The starting design is an 86-residue minibinder that lays its first two helices against the strands and loops of a bacterial N-acetylmuramoyl-L-alanine amidase. All structures and binding outcomes here are computed predictions, and none has been measured in an experiment.

Target sequence: MMNHSKAVLWTVFGLLGWAFVAPTPSYAGQADVVGVEARKSSDATYRFSVTVSHADTGWDHYADAWQVIGPDGAVLGERILAHPHVNEQPFTRSLSGVGIPNGITSVTVRARDLVHGFGGQEIAIDLPEKIGDVATAP

Starting binder sequence: MSLEEFEEKAKIVFEMLYESMRLEIEDTREQHPNKKVKMTHEELYPAFRQYISYKLGGNLTEEQKAVAMKVFEENKDRLIALLKQQ

Modelled complex:
């Protein structure tokens, strides 16, 4: 099943005593990772620049972290996001010195928000092979 | 978790907030050199408590709340100095 179908919208026949309940889209969605840049800084360390999109509304609901995840699910790096970014969407924040063991060639980046946790769009990226090289995804 | 263990973890969480603020200031300077991070002093303790909730859980005993406040008060001038020096 590709693409969710349009919400079933029943015409309201309130005269006949049944209630219409339309599904409503969520406007406070999960935090999506929409871009990743990885630079190899040394044999086993990387700098990540991660672009996140989330409808931050304030201290009650904002994107509060992103993570670099190894193929076994281990958290290899985490950037804590210090405050809401209500008017800066999407936004990019970086983390240097992320240690990734040799033998790991691809990682996944995910973001969380205060209300939903993780679960939005994630991006997998193949790591650059040579010191100083940069990879980007998508 | 003992109160001593909680206090040690709360100090680690404070350092995570401190480092996150430092990085935010660096990112803002790099991307928007004419702007500053806009956080008031009144927002600092709530931010710390949010990180406590994320890392240590949100159902703190009254004794743990007092320890979190103590850790924050002992270290908050470092956060204030970061915001002032940007």

On the binder's first helix, Ser20 sits against target Ile80, while Glu24 and Asp27 meet target Arg79 and Arg93. Binder Met39, in the connecting loop, joins Glu43 and Ala47 of the second helix around target Trp59. Farther along, binder Tyr51 and Tyr54 rest on target Ile80, and Lys55 pairs with target Glu78. Each mutant is made from, and compared with, the best design so far, called the template. Substitutions always refer to the binder.

The first mutant combines Q31K and Q50F, and predicted binding is much weaker. In the template, Gln31 hydrogen-bonds to the backbone of target Thr92 and Gln50 lies against target Leu114. The mutant has no reliable placement on the target, so its contacts cannot be read, and either substitution could be responsible.

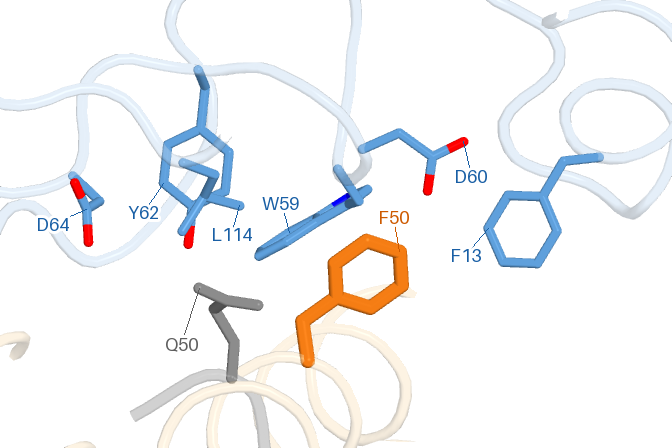
Q50F near target Trp59, Tyr62, Asp64 and Leu114, with the old side chain gray, the new one orange and target residues blue. Here and below, any dashes link polar atoms that lie close in one sampled model; some don't hold up in repeat predictions, and the text doesn't count them.

S20I scores far below the template. Ser20 touches target Ile80 and hydrogen-bonds to the backbone of Ile80 and Ala82, whereas the isoleucine mutant cannot be docked with confidence. A serine that reaches the target backbone probably leaves little room for a larger, branched side chain.

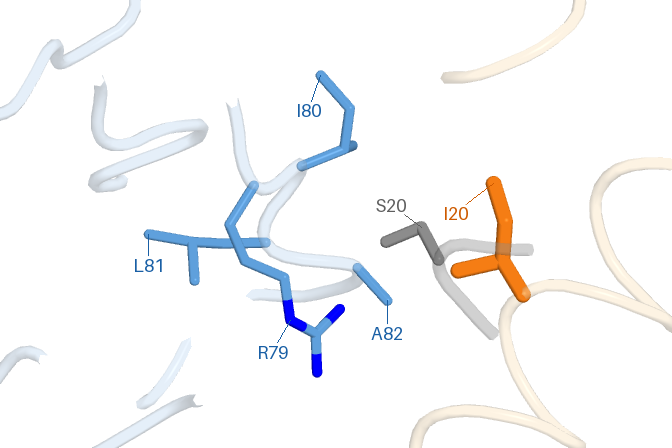
S20I beside target Arg79, Ile80, Leu81 and Ala82.

With S20T, the modelled interaction also gets much weaker, and the binder's position becomes uncertain. Threonine keeps serine's hydroxyl and adds only a methyl group on the beta carbon. A hydroxyl is therefore not enough, which suggests that the difficulty is crowding close to the helix.

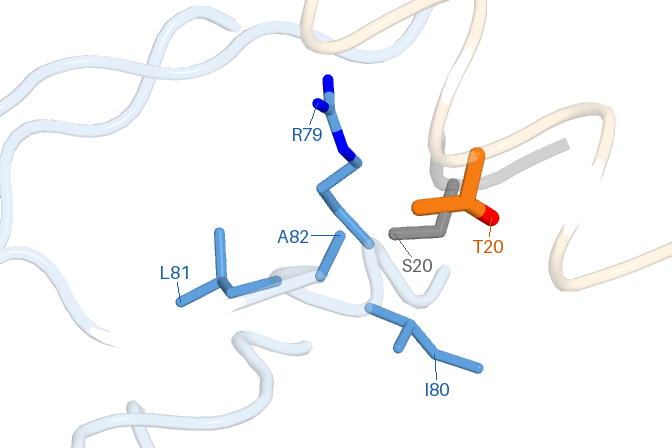
S20T facing the target segment from Arg79 to Ala82.

The mutant carrying L23F and E43N is expected to be a far weaker binder. Leu23 normally leans on target Arg79, and Glu43 both touches and hydrogen-bonds to target Trp59. No dependable complex emerges to show whether the bulkier ring, the shorter amide or their combination is at fault.

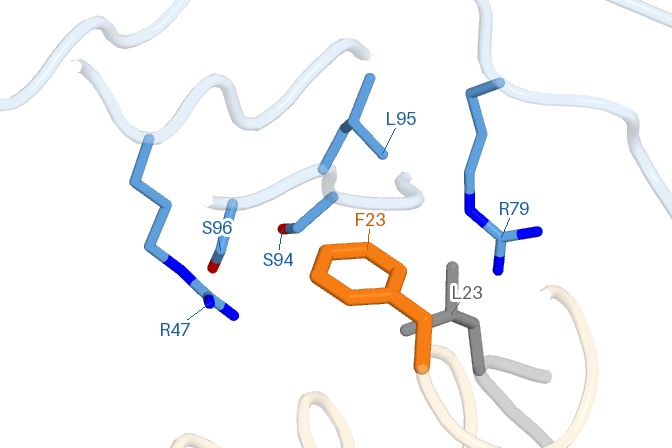
L23F among target Arg47, Arg79, Ser94 and Leu95.

K55Y makes predicted binding much weaker. Lys55 forms a salt bridge with target Glu78, which a neutral tyrosine cannot reproduce. Lost charge and added bulk are both possible causes, and without a trustworthy model of the bound mutant they cannot be separated.

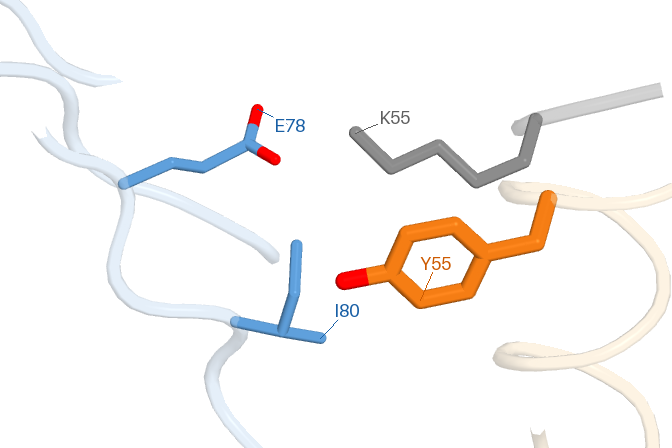
K55Y next to target Glu78 and Ile80.

S20A scores far above the starting design and becomes the template. Alanine gives up serine's backbone hydrogen bonds and nestles against target Ile80 and Ala82. Elsewhere, binder Gln50 gains a hydrogen bond to target Asp64, and binder Tyr51 gains one to target Tyr62. Taken with isoleucine and threonine, this suggests a tight site that suits a small nonpolar group. Alanine's strong preference for helices may help as well.

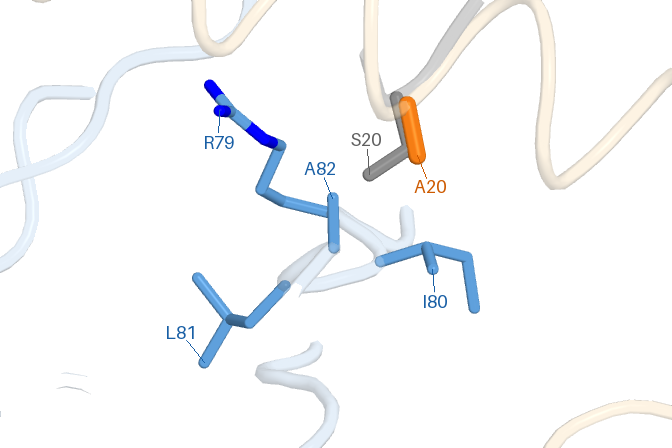
S20A alongside target Ile80, Leu81 and Ala82.

With Y54K, predicted binding is weaker. Tyr54 hydrogen-bonds to target Glu78 and lies across Glu78, Ile80 and Arg112. Lysine instead forms a salt bridge with target Asp64, but brings its positive charge close to Arg112, and binder Glu43 loses its hold on target Trp59. The new salt bridge apparently does not repay the lost packing and nearby repulsion.

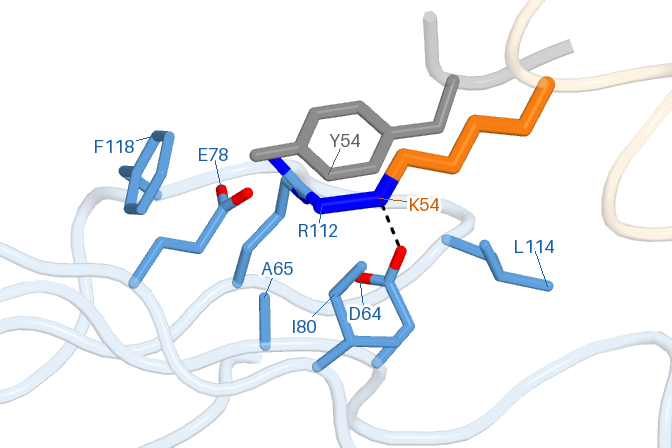
Y54K surrounded by target Asp64, Glu78, Ile80 and Arg112.

Pairing E24W with Q31M gives a mutant that scores far below the template. Glu24 forms salt bridges with target Arg79 and Arg93 and hydrogen bonds with His83 and His85, while Gln31 reaches the backbone of target Thr92. The mutant has no well-defined binding mode. Hydrophobic side chains plausibly suit this polar patch poorly, though neither substitution is tested alone.

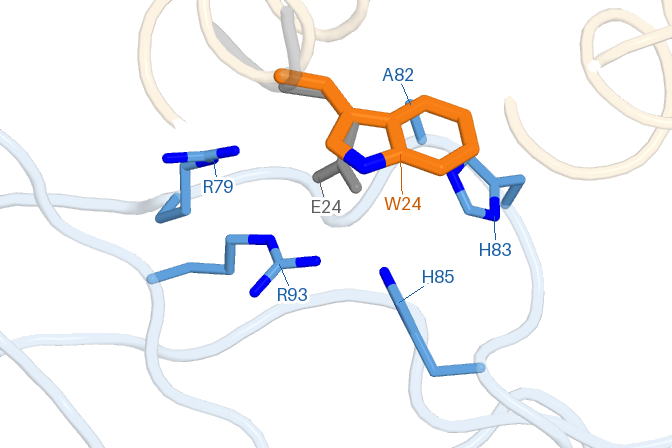
E24W laid onto the earlier design's pose, near target Arg79, His83, His85 and Arg93.

The modelled interaction gets weaker with Q50Y. Tyrosine keeps glutamine's contact with target Leu114, but trades the hydrogen bond to Asp64 for packing against Trp59 and a bond to its backbone. Binder Ala20 also loses touch with target Ala82, and binder Tyr51 shifts its hydrogen bond from target Tyr62 to the Asp64 backbone. The large ring may be accommodated at its neighbours' expense.

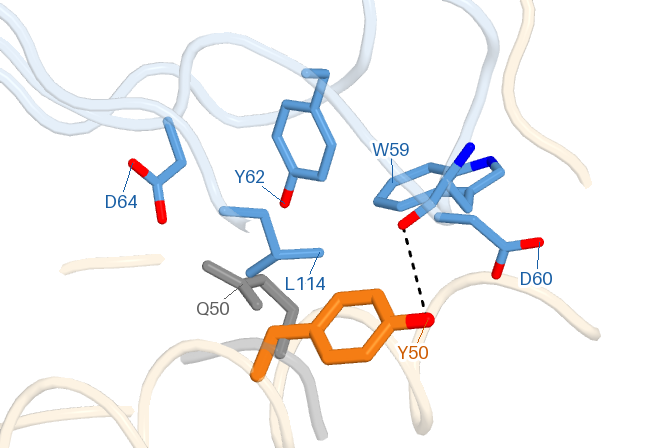
Q50Y with target Trp59, Tyr62, Asp64 and Leu114.

Y54W is expected to give a much weaker binder, and no convincing bound arrangement is found. Tryptophan is aromatic too, but it is larger and lacks the hydroxyl that Tyr54 offers target Glu78. Together with the lysine result, this points to a site that favors tyrosine's particular shape and chemistry.

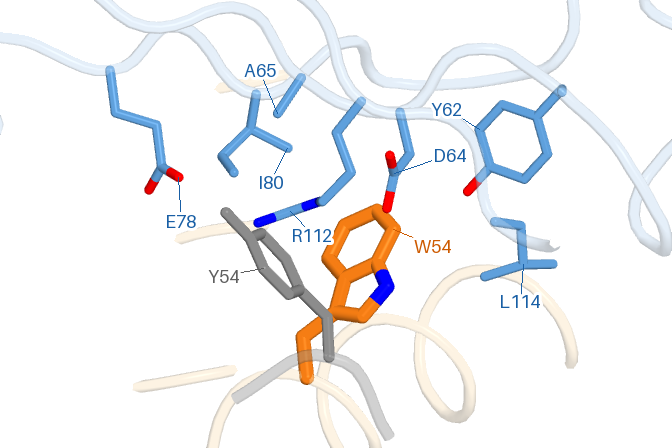
Y54W amid target Ala65, Glu78, Ile80 and Arg112.

E24D leaves predicted binding about the same, so the template keeps Glu24. The shorter aspartate retains the salt bridge to target Arg93 and the hydrogen bond to His83, but no longer engages Arg79 or His85. Binder Asp27 gains a bond to the backbone of target Ser94, which may partly compensate. Either acid appears to serve here.

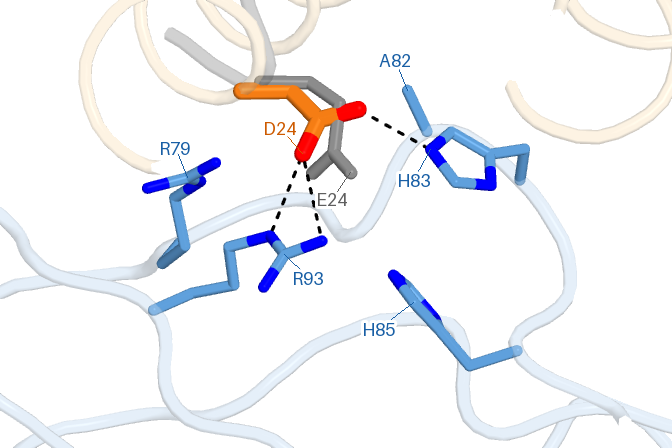
E24D facing target Arg79, His83, His85 and Arg93.

With Q50N, predicted binding is stronger, and the substitution joins S20A in the template. Asparagine still touches target Leu114, but replaces the hydrogen bond to Asp64 with bonds to Tyr62 and the Trp59 backbone. Binder Tyr51 again switches from target Tyr62 to the Asp64 backbone. Since Q50Y also produces that switch and the Trp59 bond, the advantage more likely lies in asparagine's compact size and its own bond to Tyr62.

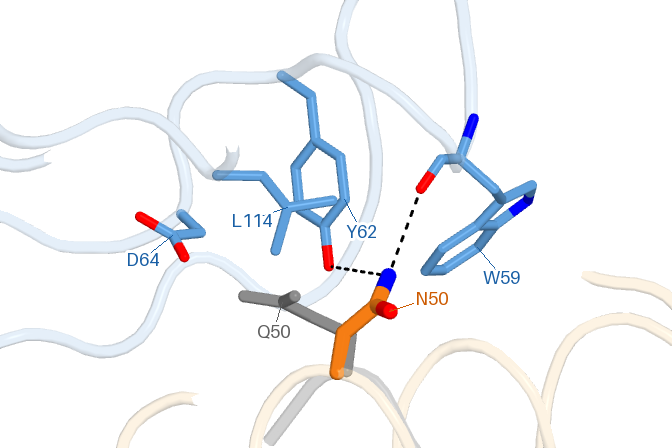
Q50N beside target Trp59, Tyr62, Asp64 and Leu114.

P46I and G58I together score about level with the template and are not kept. Pro46 only grazes target Trp59, whereas isoleucine makes firm contact with it. Binder position 58, in a loop, has no lasting contact with the target in either form. Meanwhile, binder Asn50 loses its bond to the Trp59 backbone and Met21 leaves target Ala82, so gains and losses may cancel.

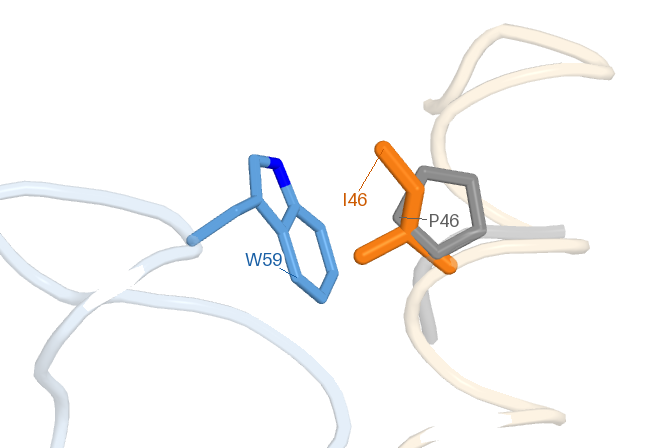
P46I next to target Trp59.

G58I alone makes the modelled interaction weaker. The position still makes no steady contact, so its own interactions do not explain the result. However, binder Asn50 loses its hydrogen bonds to target Trp59 and Tyr62, and Tyr54 comes off target Ile80. Glycine allows backbone angles that isoleucine resists, so the loop may help to position the second helix.

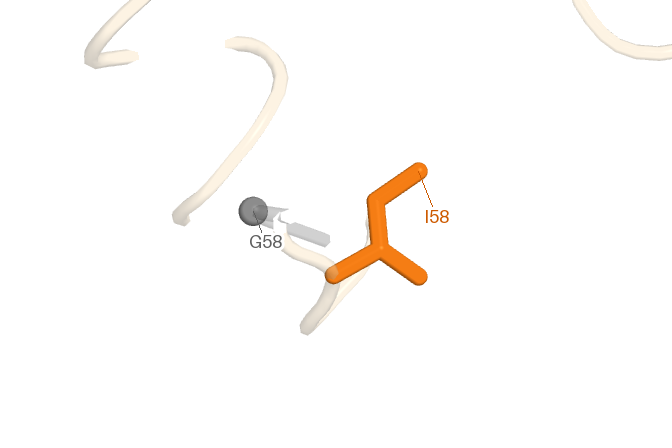
G58I in a binder loop, with no target residue close enough to be drawn.

Combining L23M and M39V leaves predicted binding essentially unchanged, and the template stands. Met23 rests on target Arg79 as leucine does, and Val39 takes over methionine's contacts with target Trp59 and His83. Binder Tyr51 gains contact with target Tyr62, while a salt bridge between binder Glu30 and target Arg47 is lost. At least as a pair, these hydrophobic replacements seem to be tolerated.

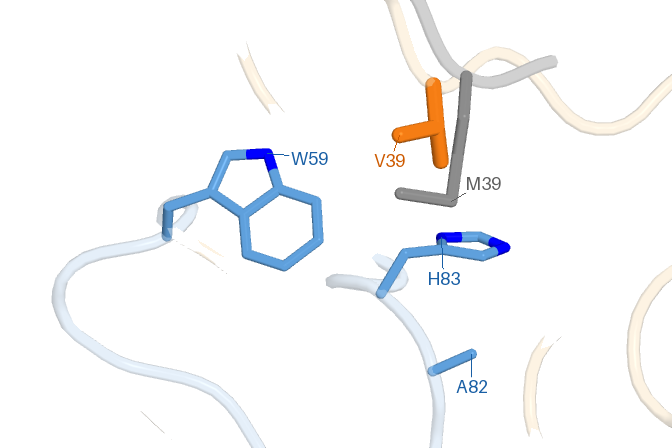
M39V near target Trp59, Ala82 and His83.

The mutant with P46I and Y51L is expected to be a stronger binder, and both substitutions enter the template. Ile46 again presses against target Trp59. Leu51 keeps tyrosine's contact with target Ile80 while giving up packing on Asp64 and hydrogen bonds to the Asp64 and Leu81 backbone, and binder Tyr54 gains contact with target Ala65. A better nonpolar fit is a reasonable explanation, and removing proline may steady the helix, but neither substitution is isolated, so the credit belongs to the pair.

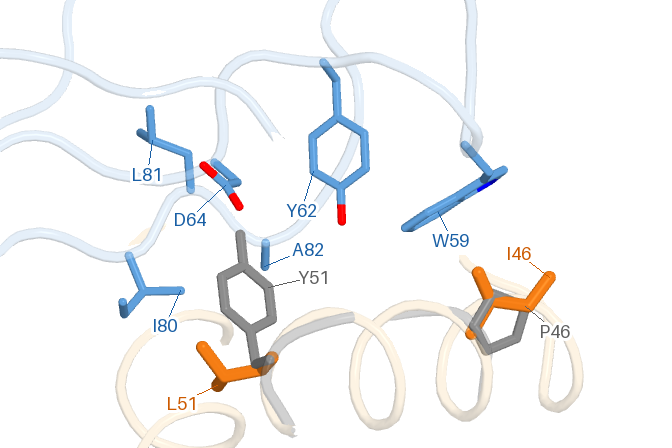
Y51L and P46I with target Trp59, Tyr62, Asp64, Ile80 and Leu81.

With I46E and K55Q, the modelled interaction holds roughly steady, and neither is carried forward. Glu46 still lies against target Trp59, although its charge comes near target Asp60. Gln55 loses the salt bridge and only brushes target Glu78 and Ile80, while binder Met16 regains contact with Ile80. The salt bridge thus seems dispensable in this setting, which suggests that the K55Y result owes more to the ring than to the missing charge.

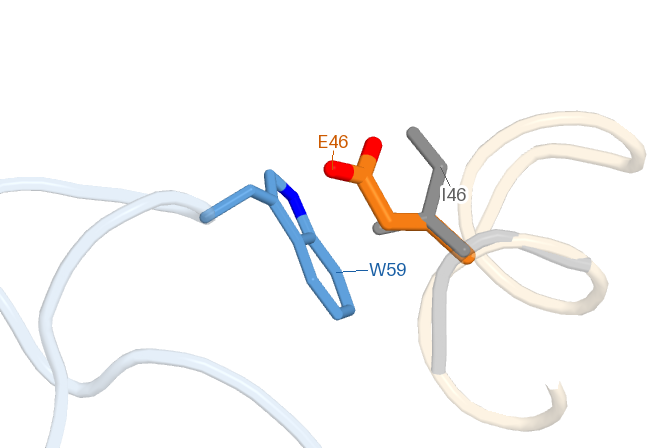
I46E alongside target Trp59.

The best design overall carries S20A, P46I, Q50N and Y51L. Its predicted binding is far stronger than that of the starting design, and its interface is modelled with confidence.

Final binder sequence: MSLEEFEEKAKIVFEMLYEAMRLEIEDTREQHPNKKVKMTHEELYIAFRNLISYKLGGNLTEEQKAVAMKVFEENKDRLIALLKQQ

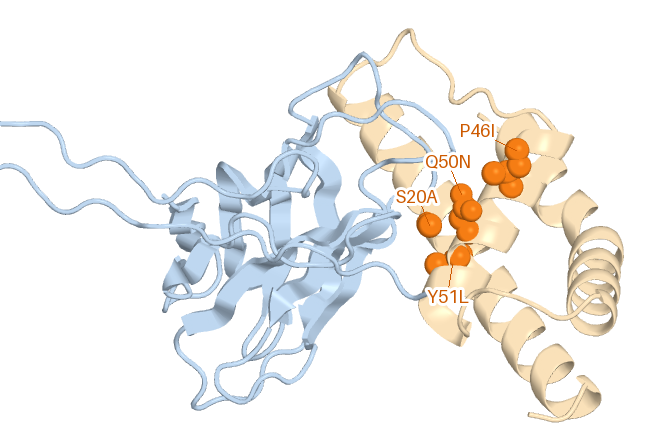
The whole final complex, with the target pale blue, the binder pale orange and the side chains of S20A, P46I, Q50N and Y51L as orange spheres.

For this target, the predictions favor close nonpolar packing around Ile80. That means a small alanine at binder position 20, a side chain such as leucine at 51, and tyrosine at 54, where the ring covers target Ala65, Ile80 and Arg112 and the hydroxyl can bond to Gln67 and Glu78. Around target Trp59, they favor a short amide at binder position 50, reaching the Trp59 backbone and Tyr62, with packing from binder positions 39, 43, 46 and 47. Isoleucine at 46 is favored in combination with Leu51. Target Arg79 and Arg93 are met by acids at binder positions 24 and 27, with either glutamate or aspartate acceptable at 24.

The predictions disfavor branched side chains at binder position 20, aromatic rings at 50 and 55, lysine or tryptophan at 54, and isoleucine on its own in place of the loop glycine at 58. Making 24 and 31 hydrophobic together also fares badly. Throughout, a side chain that fits the available space appears to matter more to predicted binding than an extra hydrogen bond or salt bridge.